Student: The target is a YCII-related domain-containing protein from Actinomycetota: MKYAMLIYGDDSQWVDLPGEEKVKLRAEEMPRWVALFEELQKADPDVSGHELDGRTTAKVVRVRDGERIVTDGPFAETKEVVGGVFLADLPDLDEAIRLASQIPVAEMGSIEIRPVVQ

The starting nanobody, numbered sequentially along its chain, is: QVQLVESGGGLVQAGASLRLSCAASGSSGVKFLIEVGWYRQAPGKQRELVAAIMAFGGRTNYADSVKGRFTISRDRAKNMVYLQMNSLKPEDTAVYYCNFNYILGGKGQESWGQGTQVTVSS

Predicted starting complex, target first:
């Protein structure tokens, strides 16, 4: 079944860590990202993933009484902002949850998993 | 393989600004970009991280020595990475390298440019 994985990051986590902590944190995250991407491609060679630009580039469009309304920023004011999406055909939801839990952002943000209607 | 070409280096006086550019090409078949960054190496020293952007809502990191003076940015449409370097100091003298980490052929890959020299005179 195909699943969407929506990656929500808390961009307040981009912060002012001492240099030694930044190097250590980066060294720990990089291999985890590589391993995750390699697993996703093995499970679904056609996996798609799209990084999204920051919250300041977001536009929300509504139509009310025939009038277009455009507002800046994400749909809801939240600490967590969607930063990416994966679409992968996976055996089941348990596998989707297992893979999502390996995304480094999951430790400080959130991964929303939704089955894709086909 | 992704090929990277840096530009924008040069000789400047302390206090000046420079903008480094990194053009990426040969990215056909790249499934996911993981990280882009700038590193530098001064003579007789090890290559050190200057700034990096992790993909997918991840962290942007700066070396403590450049924080507040340098800004890394991406133009995703042009496949470019930039390093804006303000308030340059003689200690910033180094060869600056662009680095991409990405997934190609189901495997993690890393590309480096050949570097651009930045020299800051007092």

Tutor: All structures and outcomes here are a model's predictions, plausible but unverified by measurement.

Student: The first trial combines M54I in CDR2 with Q109E and E110T in CDR3. M54 rests against the target's W33, while the other two have no stable contact. What happens?

Tutor: Predicted binding is about unchanged. I54 only grazes target E29 and W33, and the CDR3 pair still makes no lasting contact. The starting design remains the incumbent.

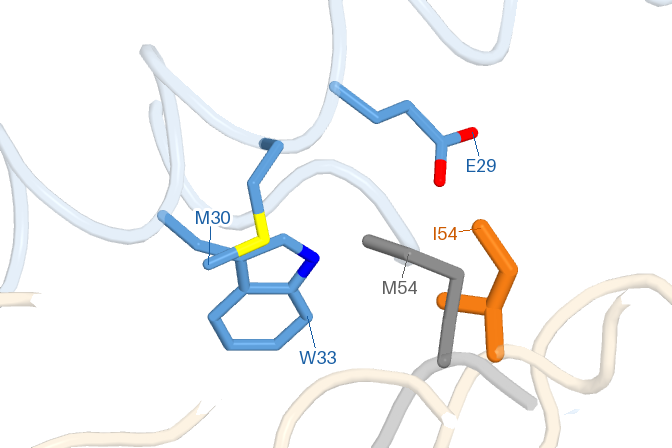
M54I near target E29, M30 and W33, with the old side chain gray, the new one orange and target residues blue. The close-ups each come from a single predicted structure, whose polar contacts are dashed; the text goes by what most predictions agree on, which may be fewer bonds.

Student: Trial 2 makes M54T, G58L and T60I in CDR2. Besides M54's contact with target W33, T60 brushes target W14, and G58 has no steady partner.

Tutor: The design is level by the score. L58 reaches target G9 and V105, and I60 meets W14, but T54 makes only faint contact and the binder's K31 and F32 lose their hold on target V47. Gains and losses may cancel.

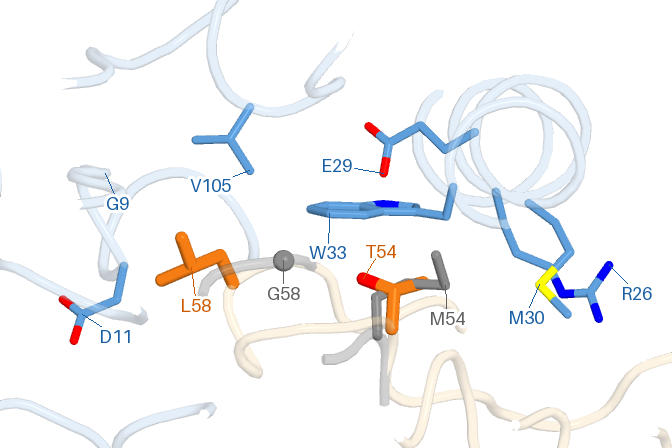
G58L and M54T among target G9, E29, W33 and V105.

Student: Trial 3 is R59Q. This CDR2 arginine lies against target L25 and M108 and forms a salt bridge with E29.

Tutor: The modelled interface holds steady. Q59 hydrogen-bonds to the backbone of target Q13 instead, so the salt bridge seems dispensable.

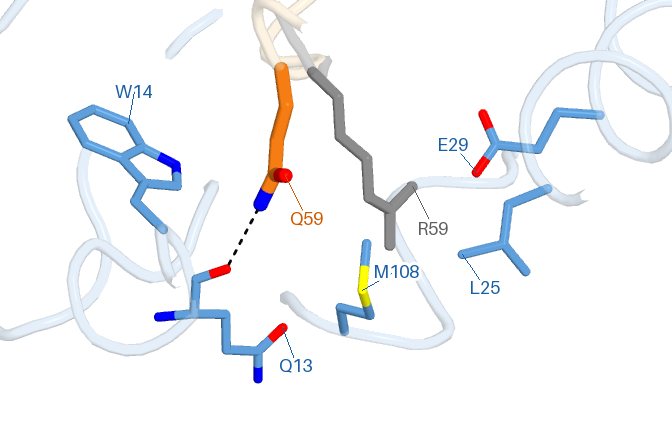
R59Q with target Q13, L25, E29 and M108.

Student: Trial 4 joins F56M in CDR2 to N99I and K107L in CDR3. F56 nestles among target I7, W33, F37, G49, H50, E51 and F86. N99 skims target R26, and K107 skims E38.

Tutor: It is an equivalent predicted binder. M56 keeps most of those neighbors and the backbone hydrogen bond to target E51, plausibly because methionine is also large and hydrophobic. I99 and L107 make little or no contact.

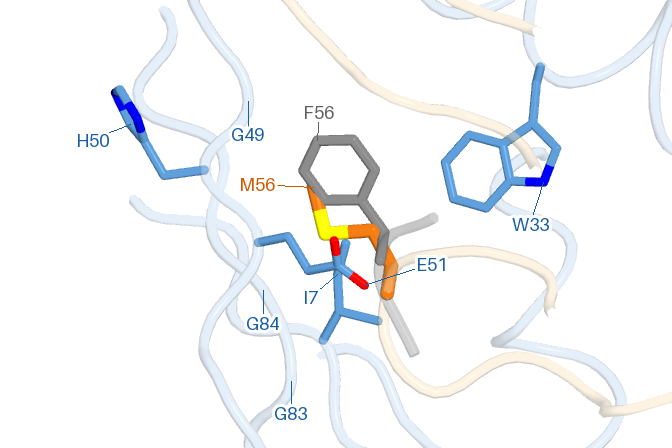
F56M among target I7, W33, H50 and E51.

Student: Trial 5 tries R59L, removing the charge that pairs with target E29.

Tutor: Predicted binding stays much the same. L59 leans on target W14 and M108, and this nonpolar contact may compensate for the salt bridge.

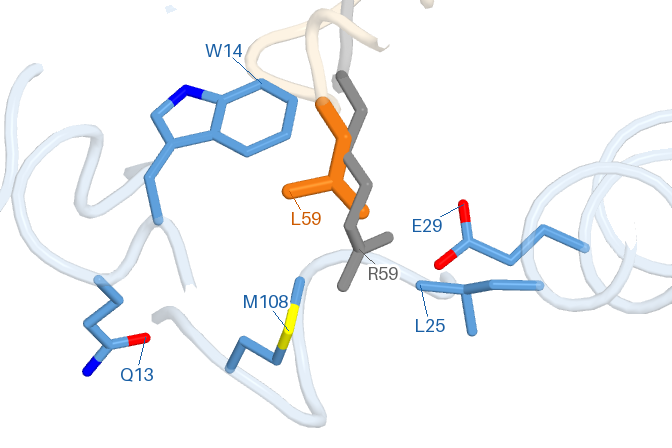
R59L with target W14, L25, E29 and M108.

Student: Trial 6 is N99L alone, where the asparagine just reaches target R26.

Tutor: The two are comparable by the score. Leucine grazes R26 too, probably too peripheral for its hydrophobicity to matter.

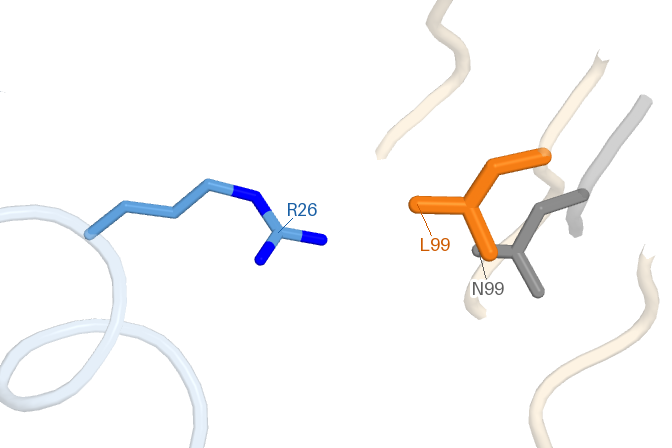
N99L beside target R26.

Student: In trial 7, R59P puts a rigid proline in place of the arginine touching target L25, E29 and M108.

Tutor: The modelled interface is about as good as before. P59 retains only target M108, again suggesting that arginine contributes little here. The incumbent is still the starting design.

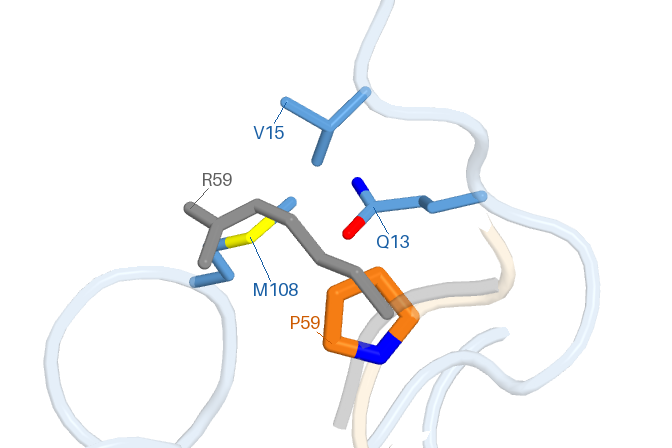
R59P near target Q13, V15 and M108, with the old binder laid onto the new pose.

Student: Trial 8 is I103W in CDR3, where isoleucine sits against target F37.

Tutor: This is predicted to improve binding. W103 covers V34, F37 and E38 on the target's helix and hydrogen-bonds to Q41. The broad indole ring likely buries more surface while offering an NH donor. This design becomes the incumbent.

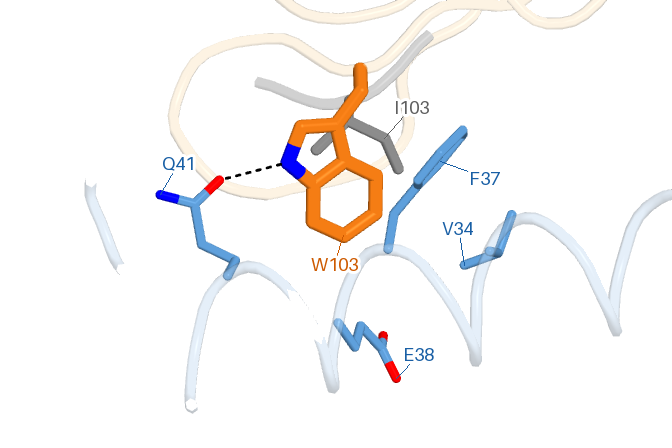
I103W with target V34, F37, E38 and Q41.

Student: Trial 9 takes G58L by itself. The glycine has no stable target contact.

Tutor: It is a poorer predicted binder and is dropped. L58 meets target G9, W14 and V105, with a backbone hydrogen bond to W14. Elsewhere, though, the binder's K31, L49 and D64 lose contacts with target V47, V23 and G19, respectively. Fitting the leucine into this version of the loop may shift the binder.

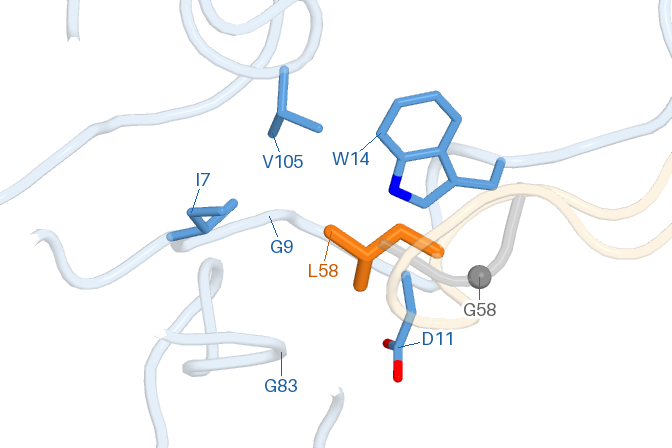
G58L with target G9, W14 and V105.

Student: Trial 10 makes A52E, A55N and F56L in CDR2. The alanines lightly touch target R26 and E51, respectively, and F56 contacts I7, W33, H50, E51 and F86.

Tutor: The design is inferior by the score, and the incumbent stays. The model cannot place this binder reliably, so there are no trustworthy contacts to explain the result or single out a replacement.

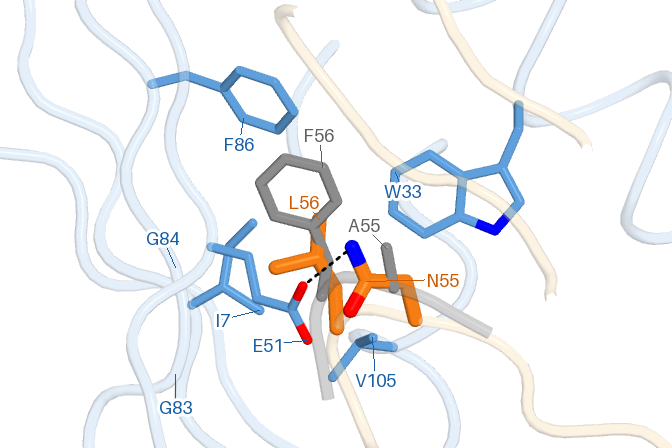
F56L and A55N with target I7, W33, E51 and F86.

Student: Trial 11 is G108H in CDR3. In the incumbent, this glycine makes no lasting contact.

Tutor: The modelled interface improves. H108 settles against target V34, probably extending coverage of the helix that the binder's W103 already touches. The new incumbent carries I103W and G108H.

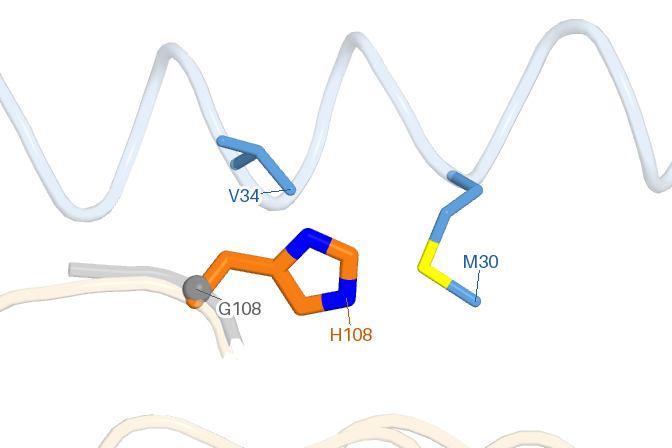
G108H near target M30 and V34.

Student: Trial 12 combines I34T in CDR1 with F56Y and G57I. I34 lies on target M30, W33 and F37, F56 occupies its site by I7 and F86, and G57 brushes G9, G83 and V105.

Tutor: The set is predicted to impair binding and is discarded. Y56 keeps most of its neighbors, and I57 reaches target G9, D11, V81 and G83. But T34 retains only F37, and the binder's W103 loses its hydrogen bond to target Q41. Weaker hydrophobic cover on the helix is a possible cause, though no replacement is isolated.

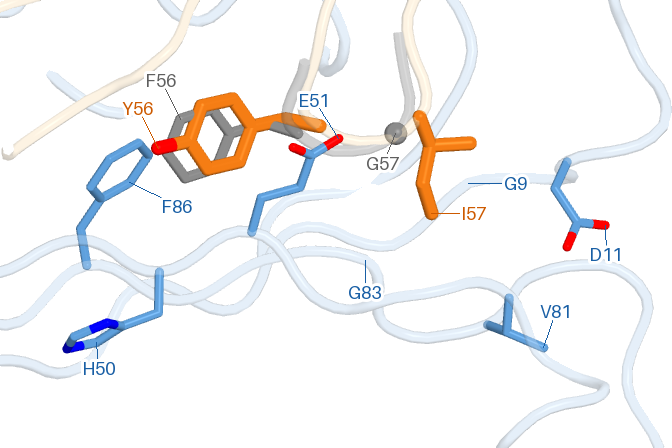
F56Y and G57I among target G9, D11, E51, V81 and F86.

Student: Trial 13 is N61E in CDR2. The asparagine sits just within reach of target W14, K22 and R26.

Tutor: Predicted binding hardly moves, so the incumbent stays. E61 only skims those residues and L25, apparently too loosely for its charge to help, although the binder's D64 gains a salt bridge to target K22.

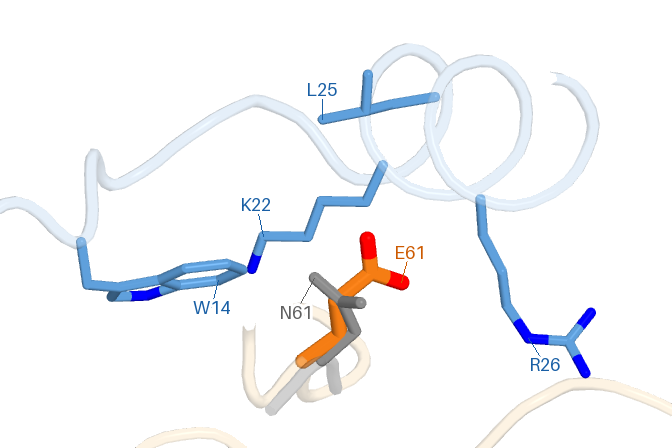
N61E with target W14, K22, L25 and R26.

Student: Trial 14 makes I34W, G57T and G58Y. I34 contacts target M30, W33 and F37, and both glycines graze V105.

Tutor: The modelled interface deteriorates, and the set is left behind. W34 loses target M30, T57 touches V105, and Y58 reaches toward L52, D53, G54 and G83, hydrogen-bonding to the target's backbone. The binder's D64 also ends up near the like-charged target E20. The added bulk may force a less favorable pose.

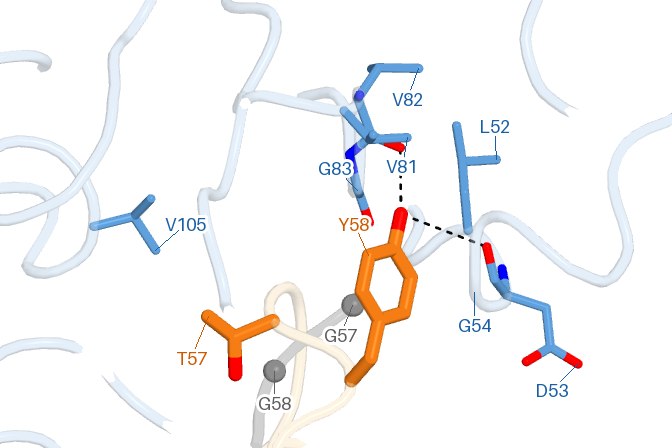
G58Y and G57T near target L52, D53, G83 and V105, with the old binder laid onto the new pose.

Student: Trial 15 brings together G58L, R59Y and N61E. G58 brushes target V105, R59 now rests on W14 and M108, and N61 skims W14, K22 and R26.

Tutor: This is a far better predicted binder and becomes the incumbent. L58 fits against target I7, G9, G83 and V105. Y59 spreads over D10, D11, Q13, W14, V105 and M108, hydrogen-bonding to Q13. E61 gains a hydrogen bond to W14 and a salt bridge to K22.

Alone, G58L was unfavorable and N61E neutral. The tyrosine may seat the loop so that both become useful, but R59Y is not tested separately, so the credit belongs to the combination.

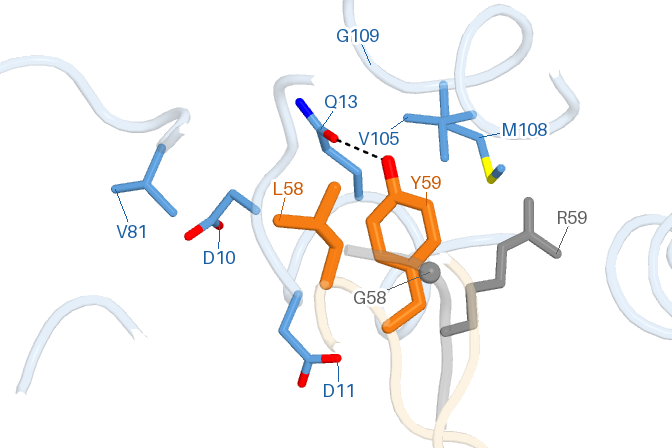
R59Y and G58L with target D10, D11, Q13, V105 and M108.

Student: Trial 16 makes F32Y in CDR1, Y59R, and G106S in CDR3. F32 contacts target F37, S48, G49 and F86, Y59 spans the patch around Q13 and W14, and G106's backbone hydrogen-bonds to Q41.

Tutor: It is far inferior by the score and is rejected. Y32 keeps most contacts and hydrogen-bonds to target V47's backbone, but S106 loses Q41. R59 keeps only W14 from the tyrosine's patch and pairs with E29, while the binder's L58 leaves target I7. The CDR2 arrangement seems to come undone, though any of the replacements could contribute.

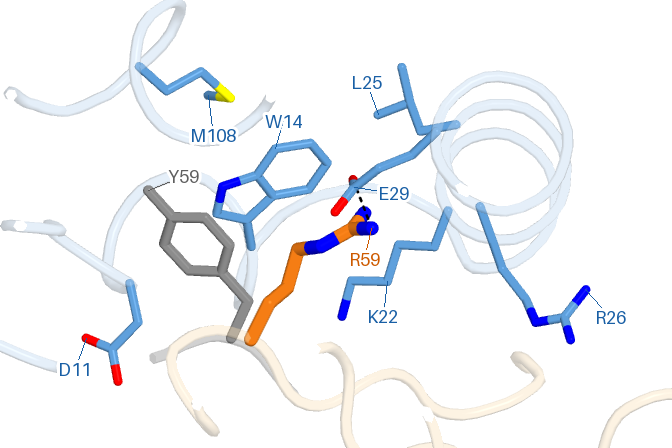
Y59R with target D11, W14, E29 and M108.

Student: Trial 17 is F56H alone. The phenylalanine is now surrounded by target I7, W33, E51, G83, G84 and F86.

Tutor: This is predicted to impair binding greatly, so F56 stays. H56 retains only target W33. Since methionine was tolerated in an earlier combination, the site probably needs hydrophobic bulk more than a ring, and histidine is smaller and more polar.

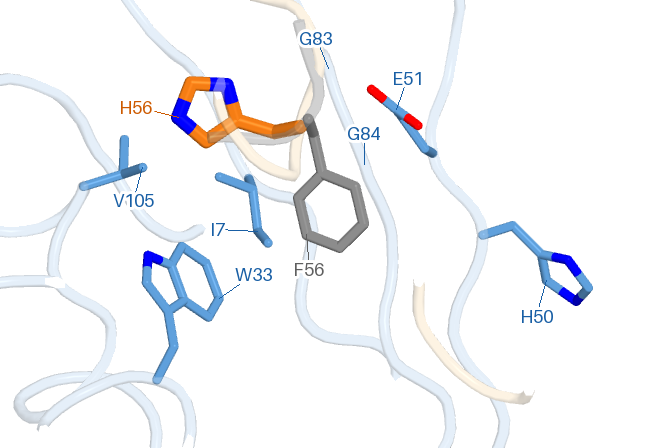
F56H among target I7, W33, E51, G83 and G84.

Student: Trial 18 combines L33Y in CDR1 with A55T and Y59R. L33 grazes target E51, A55 grazes E29, W33 and V105, and Y59 covers the Q13 and W14 patch.

Tutor: The modelled interface deteriorates sharply. Y33 finds no stable partner, and T55 meets target E51. R59 again turns to E29, and the binder's L58 and M54 lose target I7 and W14, respectively. The same pattern in trial 16 points toward losing the tyrosine as a cause, without isolating it.

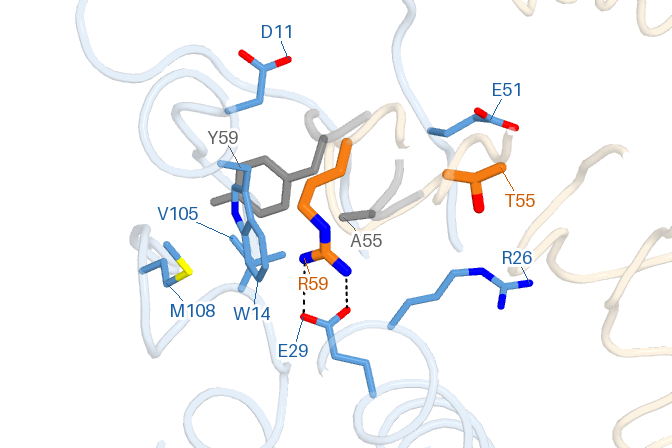
Y59R and A55T with target D11, W14, E29, E51 and M108.

Student: Which design is best overall?

Tutor: The incumbent from trial 15, carrying G58L, R59Y, N61E, I103W and G108H. It has a confidently modelled interface and is a far better predicted binder than the start: QVQLVESGGGLVQAGASLRLSCAASGSSGVKFLIEVGWYRQAPGKQRELVAAIMAFGLYTEYADSVKGRFTISRDRAKNMVYLQMNSLKPEDTAVYYCNFNYWLGGKHQESWGQGTQVTVSS

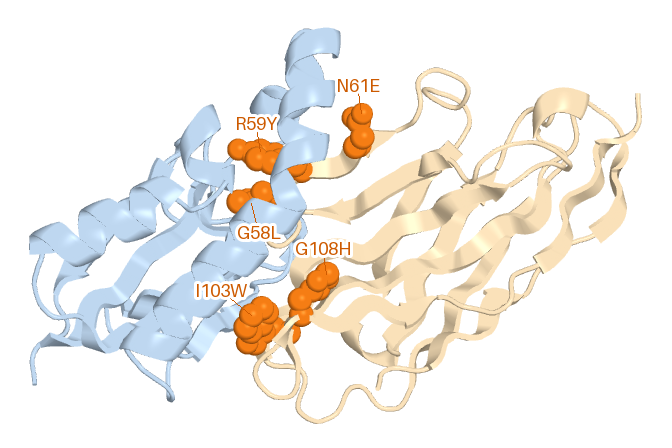
The whole final complex, with the target pale blue, the binder pale orange and side chains that differ from the start as orange spheres.

Student: What does this target want from a binder?

Tutor: The predictions favor a large hydrophobic side chain at binder position 56, against target I7, W33 and F86. Along the target's helix from M30 to Q41, they favor tryptophan at 103 and histidine at 108, alongside the binder's original F32 and I34. In CDR2 they favor leucine at 58, tyrosine at 59 and glutamate at 61 as a set, supplying nonpolar contact near target I7 and V105, hydrogen bonds to Q13 and W14, and a salt bridge to K22. Framework R74 and R76 pair with the target's acidic patch at E51 and D53, though neither was varied.

The predictions argue against histidine at 56 and against leucine at 58 on its own. Less certainly, because these came in combinations, they disfavor replacing I34 or G57, or returning 59 to arginine once the set is in place. Extra contacts at one position appear worthwhile only when the rest of the interface can accommodate them.